Side-chain substitutions in a minibinder against an MmcB-related protein

The target is the DNA repair protein MmcB-related protein from Komagataeibacter.

Target sequence: MHRPSAPQLQSAIRTGVSQMCRMHGWAVLHEFVLPDRRRADIMALTPQGDLLCIEIKSGLPDFRADHKWPDYLQWCDQLYFAVNQDFPRHILPKTAGLVIAATRPAAAQAATCMDCAIIRHPQRSPLAAARRRRLTLQFAMQAAERLGRVDMPQVEHAVKTALRVE

Starting minibinder sequence: PSEAERREAEKRDRDVKEFVEEIVENIGEFDPVTMRQIIPFLEQLGKMVNAKVRAKANAAIARLEALLQ

A model of the two together, with the target as the first chain:
Amino acid sequence: MHRPSAPQLQSAIRTGVSQMCRMHGWAVLHEFVLPDRRRADIMALTPQGDLLCIEIKSGLPDFRADHKWPDYLQWCDQLYFAVNQDFPRHILPKTAGLVIAATRPAAAQAATCMDCAIIRHPQRSPLAAARRRRLTLQFAMQAAERLGRVDMPQVEHAVKTALRVE
Amino acid sequence: PSEAERREAEKRDRDVKEFVEEIVENIGEFDPVTMRQIIPFLEQLGKMVNAKVRAKANAAIARLEALLQ
Repeated sequence: MHRPSAPQLQSAIRTGVSQMCRMHGWAVLHEFVLPDRRRADIMALTPQGDLLCIEIKSGLPDFRADHKWPDYLQWCDQLYFAVNQDFPRHILPKTAGLVIAATRPAAAQAATCMDCAIIRHPQRSPLAAARRRRLTLQFAMQAAERLGRVDMPQVEHAVKTALRVE
Repeated sequence: PSEAERREAEKRDRDVKEFVEEIVENIGEFDPVTMRQIIPFLEQLGKMVNAKVRAKANAAIARLEALLQ
């Protein structure tokens, strides 16, 4: 049985977390561009206007190398780490929330099919009003830009396909 | 079963037991949508573990179901 690579595992966790967020009624953007040019793996916006940052960690080296995760706290009301079931989760800060992604037994080969659950909510650190307004606008602007690409996909796809054979 | 398979099963039992304990510890903080997501998560993990850990998972599920009433 081939174990998923770190990028494959990260992609599977991202898909499962996004499904979890959708079930909560949260809007989700992947690789959300923050005002300091960093990218959050997932930024979620709740119907109440809360901004949730969800950082995916695929393994211990990934977390140990990330000395900048506290910088995300200034850009969200709540910070979660999302990890698979094998992750040594005791090293994660207890003030952050925790999402566990687990492979379903019947679909063990399908790395893209993971059940995700929040097992701990984070300590809440509410955004100041001005920062919330800025981030909410940025969420809307990035969402609108991405939607624009979806609305006009066939012309661009057909041109790329005609010019590049892959 | 091989030594490696037995060690992997023991680790899985330990990990799932810890997930159940943390869920129970936090059970008062969960909203209903989160509880509904945790139940199938625990059901799937319970299938992969020994009977003792599975009983703990089922007890946590019963508590979640009672809270959702």

Every structure here, and every gain, loss or lack of change in binding, is a computed estimate rather than a measurement.

Step 1. Ile23, in the binder's first helix, rests against the target's Ile119. What happens when I23W puts a much larger hydrophobic side chain there? Result: The substitution is predicted to weaken binding greatly. The variant cannot be placed on the target with confidence, so its contacts are unknown. The indole is probably too bulky for a space that suits isoleucine. The starting design remains the running best.

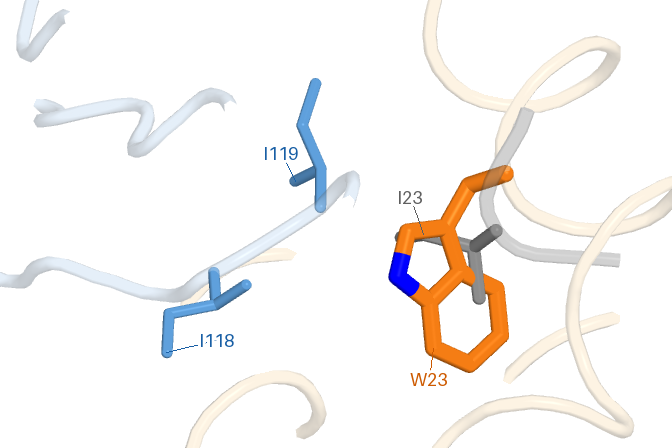
I23W beside target Ile118 and Ile119, with the old side chain in gray, the new one in orange and target residues in blue. The close-ups each come from a single predicted structure, whose polar contacts are dashed; the text goes by what most predictions agree on, which may be fewer bonds.

Step 2. Glu18, also in the first helix, forms a salt bridge with target Arg89 and a hydrogen bond to its backbone. How does the binder fare with E18W? Result: It is expected to be a stronger binder, and becomes the running best. Trp18 lies against target Arg89 and Leu98, and binder Asp15 pairs with Arg89 as binder Glu22 lets go of it. Binder Asn26 trades a hydrogen bond to the backbone of target Ile119 for contact with Arg120. The gain may come from the ring, from the rearranged charge pairs, or from both.

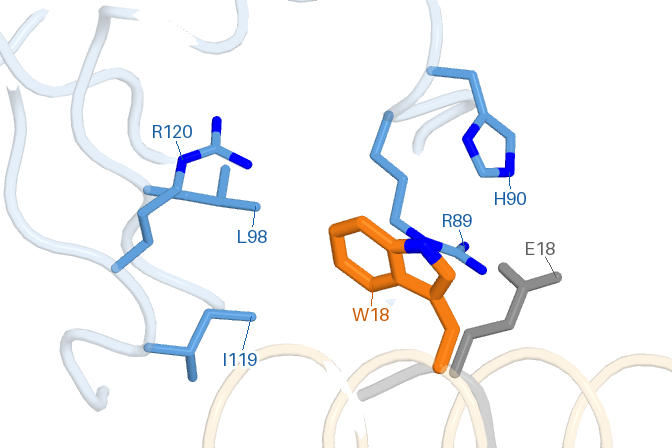
E18W with target Arg89, His90, Leu98, Ile119 and Arg120.

Step 3. In the binder's second helix, Ile38 only grazes target Ala117 and Ile118. What does a longer, charged side chain do here, as in I38K? Result: This is expected to reduce affinity sharply, and it is dropped. Lys38 does form a hydrogen bond to the backbone of target Ile118, but that likely fails to repay the cost of drawing a charge out of water and setting it beside nonpolar residues.

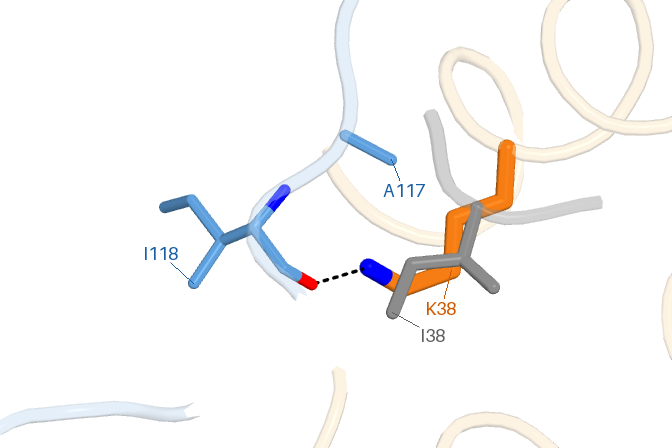
I38K next to target Ala117 and Ile118.

Step 4. Glu22, in the first helix, lies against target Ile119 and Arg120 and forms a salt bridge with the latter. What follows when E22Y exchanges the acid for an aromatic ring? Result: A far weaker binder is expected, so Glu22 stays. No reliable bound arrangement emerges. A plausible cause is the loss of the negative charge that complements target Arg120.

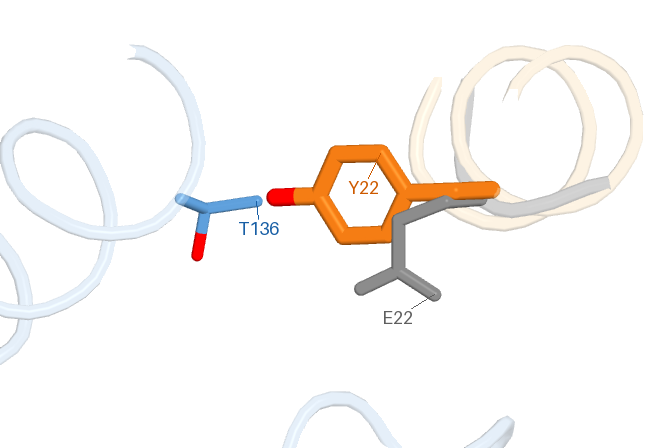
E22Y with target Thr136, the previous binder superimposed on the variant's pose.

Step 5. Leu45, in the second helix, makes only light contact with target Gln85 and Ala102. How does this position respond to L45K? Result: The change is predicted to weaken binding severely, and the running best keeps its leucine. Lys45 reaches the backbone of target Thr103 with a hydrogen bond, and the other contacts hold, so contacts alone do not explain the drop. Partial burial of the charge is one possibility.

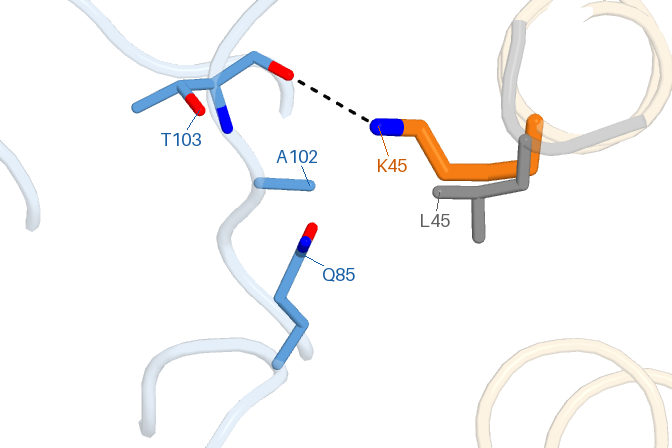
L45K among target Gln85, Ala102 and Thr103.

Step 6. From the first helix, Phe19 touches target Gln85, Arg89, Ile100 and Ile119. What comes of F19I, which replaces the ring with a smaller, branched side chain? Result: F19I is expected to enhance affinity and is carried forward, giving E18W+F19I. Ile19 keeps all those partners except Arg89. Binder Trp18 now reaches target Ile119, binder Phe41 reaches target Cys116, and binder Asp15 no longer sits close to the like charge of target Asp86. The smaller residue may let its neighbors settle more comfortably.

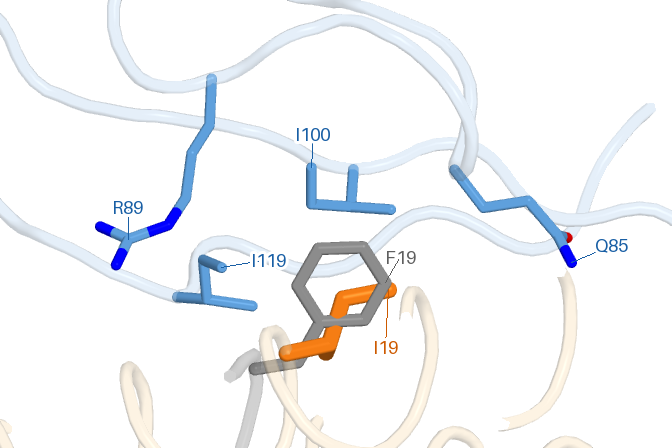
F19I with target Gln85, Arg89, Ile100 and Ile119.

Step 7. Phe41, in the second helix, covers Ile100, Ala102, Asp115, Cys116 and Ala117 on the target's strands. What is the effect of placing a short acid there with F41D? Result: The variant is expected to be a much weaker binder and is set aside. Its position on the target is too uncertain to read contacts from. Aspartate presumably strips the cover from a largely hydrophobic patch while bringing a negative charge close to target Asp115.

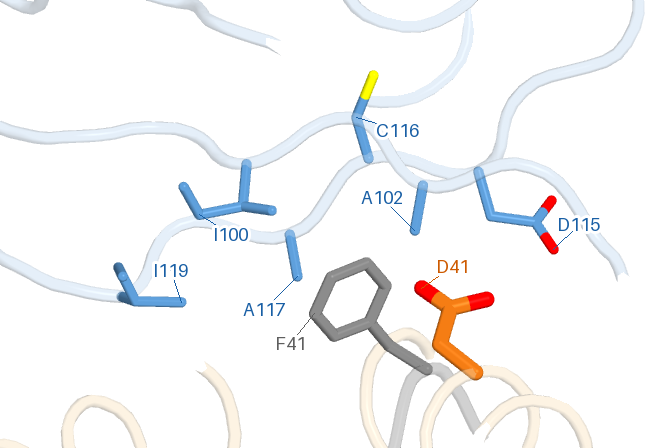
F41D with target Ile100, Ala102, Asp115, Cys116 and Ala117.

Step 8. The running best still has Phe41 over that patch. What if F41L makes the side chain aliphatic? Result: Leucine is predicted to strengthen binding, and the running best becomes E18W+F19I+F41L. Leu41 retains target Ile100, Ala102 and Asp115 but gives up Cys116 and Ala117. Elsewhere, binder Arg12 gains contact with target Gln85 and a salt bridge with Asp86, while binder Trp18 and Ile19 leave target Ile119. Leucine may preserve the hydrophobic cover while allowing the helices to seat a little differently.

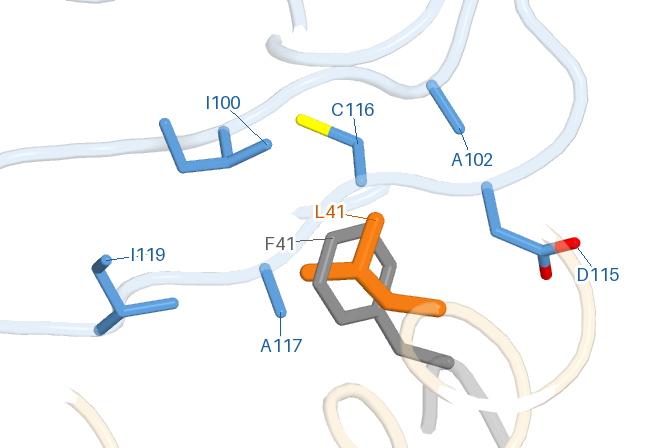
F41L with target Ile100, Ala102, Asp115, Cys116 and Ala117.

Step 9. Gln44, a turn further along the second helix, leans on target Met114 and Asp115. What does a positive charge do here, through Q44R? Result: Affinity is expected to stay about the same, and Gln44 is retained. Arg44 forms a salt bridge with target Asp115 and touches Ala102 and Met114, while binder Arg12 loses its packing against target Asp86. The new ion pair may only just pay for shedding water and restraining a flexible side chain.

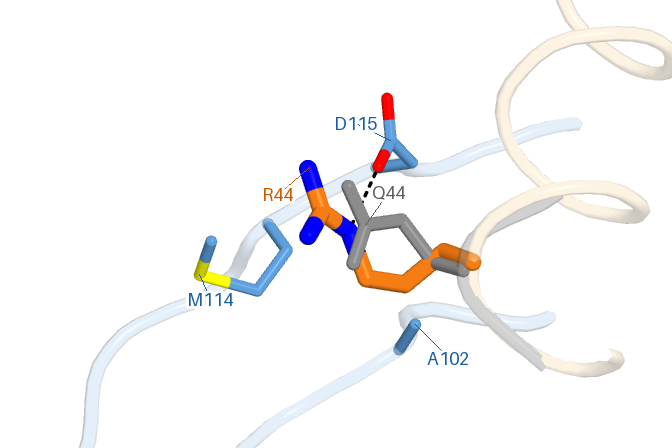
Q44R beside target Ala102, Met114 and Asp115.

Step 10. Glu5, near the beginning of the first helix, has no lasting contact with the target. Does E5L make a difference? Result: Predicted binding is essentially unchanged, and the running best stands. Leu5 finds no steady partner either, which suggests that the position lies outside the working interface.

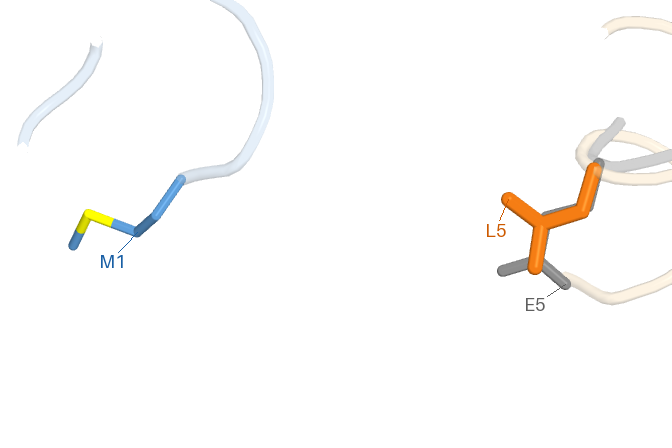
E5L shown with target Met1.

Step 11. Binder Glu22 now touches target Ile119 and still pairs with Arg120. How does a nonpolar side chain of similar size compare, as in E22L? Result: Leucine is expected to reduce affinity greatly and is not kept. Leu22 still meets target Ile119, but the salt bridge is gone, and binder Arg12 and Thr34 lose packing contacts as well. Since tyrosine also fares badly here, the missing carboxylate is the likely common cause.

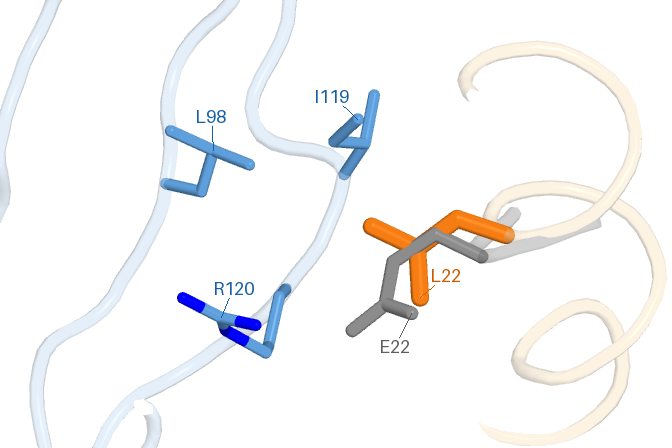
E22L with target Leu98, Ile119 and Arg120.

Step 12. Binder Trp18 lies against target Arg89 and Leu98. What does W18Y, with its smaller ring, do to the design? Result: The variant is expected to bind about as well as the running best, which keeps Trp18. Tyr18 merely brushes target Arg89, whose salt bridge passes from binder Asp15 back to Glu22. Close tryptophan packing therefore seems dispensable, and the gain in step 2 may owe something to removing an acid from an already acidic stretch of helix.

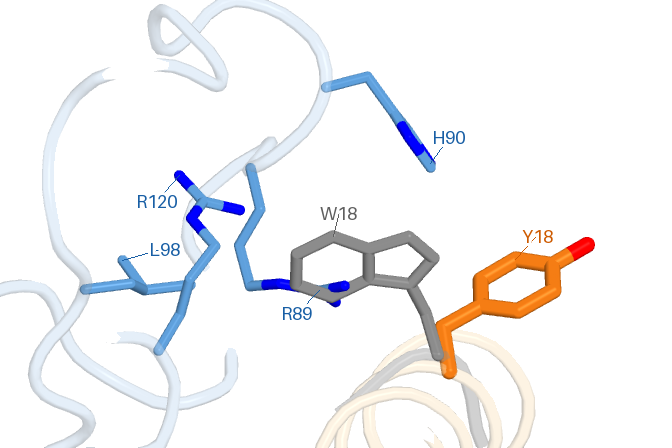
W18Y with target Arg89, His90, Leu98 and Arg120.

Step 13. Arg12, in the first helix, contacts Gln85 and Asp86 in a target loop and forms a salt bridge with Asp86. Where does R12F lead? Result: It is predicted to weaken binding, so Arg12 stays. Phe12 touches only target Gln85. Binder Gln44 also loses contact with target Asp115, as binder Met48 does with target Gln85. A rigid, nonpolar ring may suit this polar loop poorly and disturb packing elsewhere.

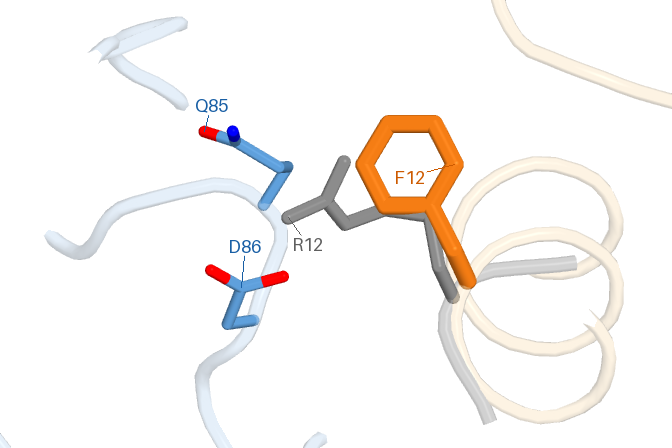
R12F next to target Gln85 and Asp86.

Step 14. Binder Glu5 is still without a steady partner on the target. What about a small polar residue in its place, E5S? Result: No appreciable change in affinity is expected, and the substitution is not carried forward. Ser5 likewise makes no persistent contact. With glutamate, leucine and serine all faring alike, this side chain probably contributes little to recognition.

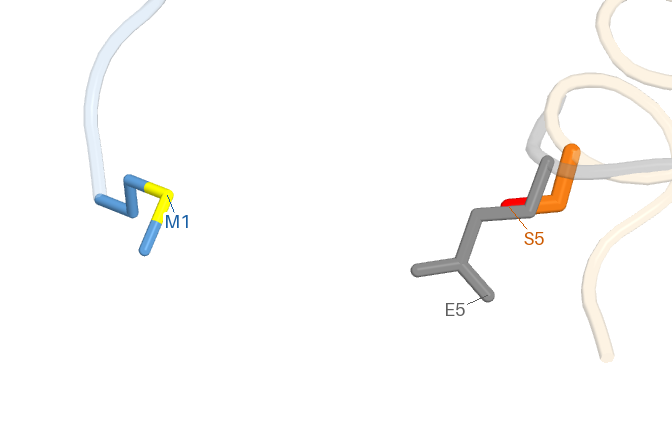
E5S shown with target Met1.

Step 15. Binder Glu22 retains its contact with target Ile119 and its salt bridge with Arg120. What does the broad indole surface of E22W bring? Result: A much weaker binder is expected, leaving the running best as it is. The prediction settles on no trustworthy complex. Bulk may add to the trouble, but what tryptophan shares with tyrosine and leucine is that none offers target Arg120 a negative charge.

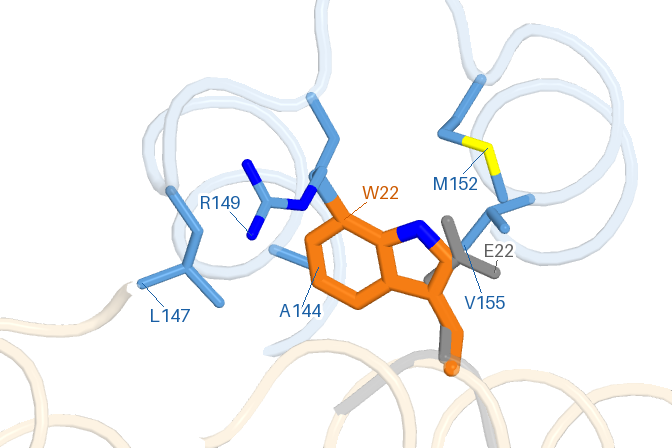
E22W with target Ala144, Leu147, Arg149, Met152 and Val155, the previous binder superimposed on the variant's pose.

Step 16. Binder Arg12 still lies against target Gln85 and pairs with Asp86. How does the polar but uncharged substitution R12Q fare? Result: It is predicted to leave binding about level, and the running best keeps Arg12. Gln12 only skims those loop residues and forms no salt bridge. The bridge thus appears to add little, and the penalty in step 13 more likely comes from phenylalanine itself than from the lost charge.

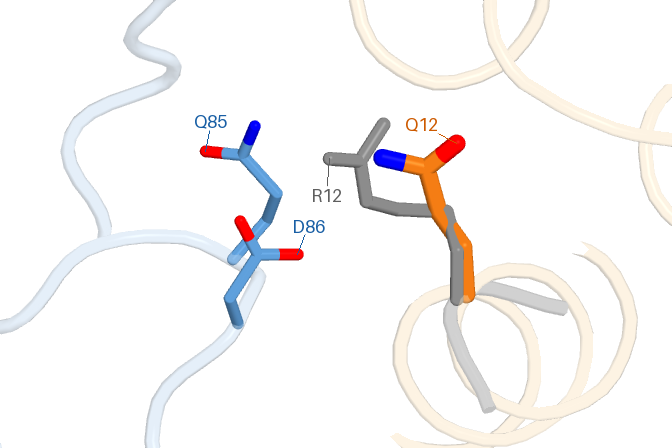
R12Q next to target Gln85 and Asp86.

The best design overall is E18W+F19I+F41L. It is expected to be a far stronger binder than the starting design, and its interface is predicted with confidence.

Final sequence: PSEAERREAEKRDRDVKWIVEEIVENIGEFDPVTMRQIIPLLEQLGKMVNAKVRAKANAAIARLEALLQ

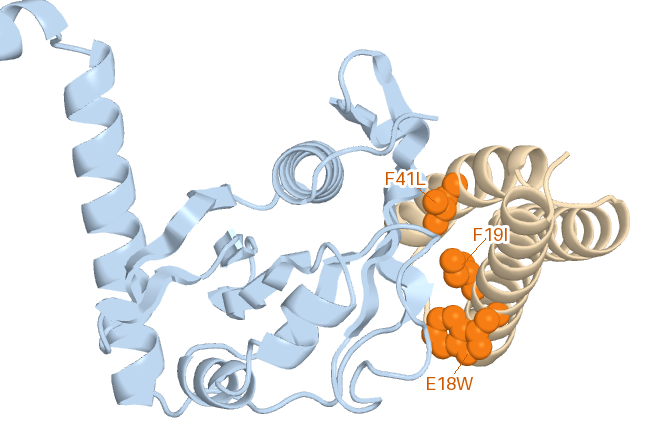
The whole final complex, with the target in pale blue, the binder in pale orange and the side chains of E18W+F19I+F41L as orange spheres.

What, then, does this target want from a binder? The predictions favor medium-sized aliphatic side chains against its strands. Binder Ile19 and Leu41, which both meet target Ile100, are each preferred to phenylalanine, and binder Ile23 is much preferred to tryptophan against target Ile119. Binder Ile38 and Leu45 are far better than lysine, even though their contacts can look light.

Among the polar positions, the predictions most clearly favor glutamate at binder position 22, opposite target Arg120. Binder position 18, beside target Arg89, does well with tryptophan or tyrosine. Binder positions 12 and 44 accept either arginine or glutamine, and position 5 appears indifferent. Binder Asn26 and Gln37 add modelled hydrogen bonds, the former to target Ile119 and the latter to Met20 and His24, but no step tests their importance.

The changes that the predictions disfavor in the binder are lysine at 38 or 45, an acid at 41, a bulky ring at 12 or 23, and a hydrophobic or aromatic replacement for Glu22. A new hydrogen bond or salt bridge does not by itself promise higher predicted affinity, so judge each side chain by how its size and polarity fit its surroundings.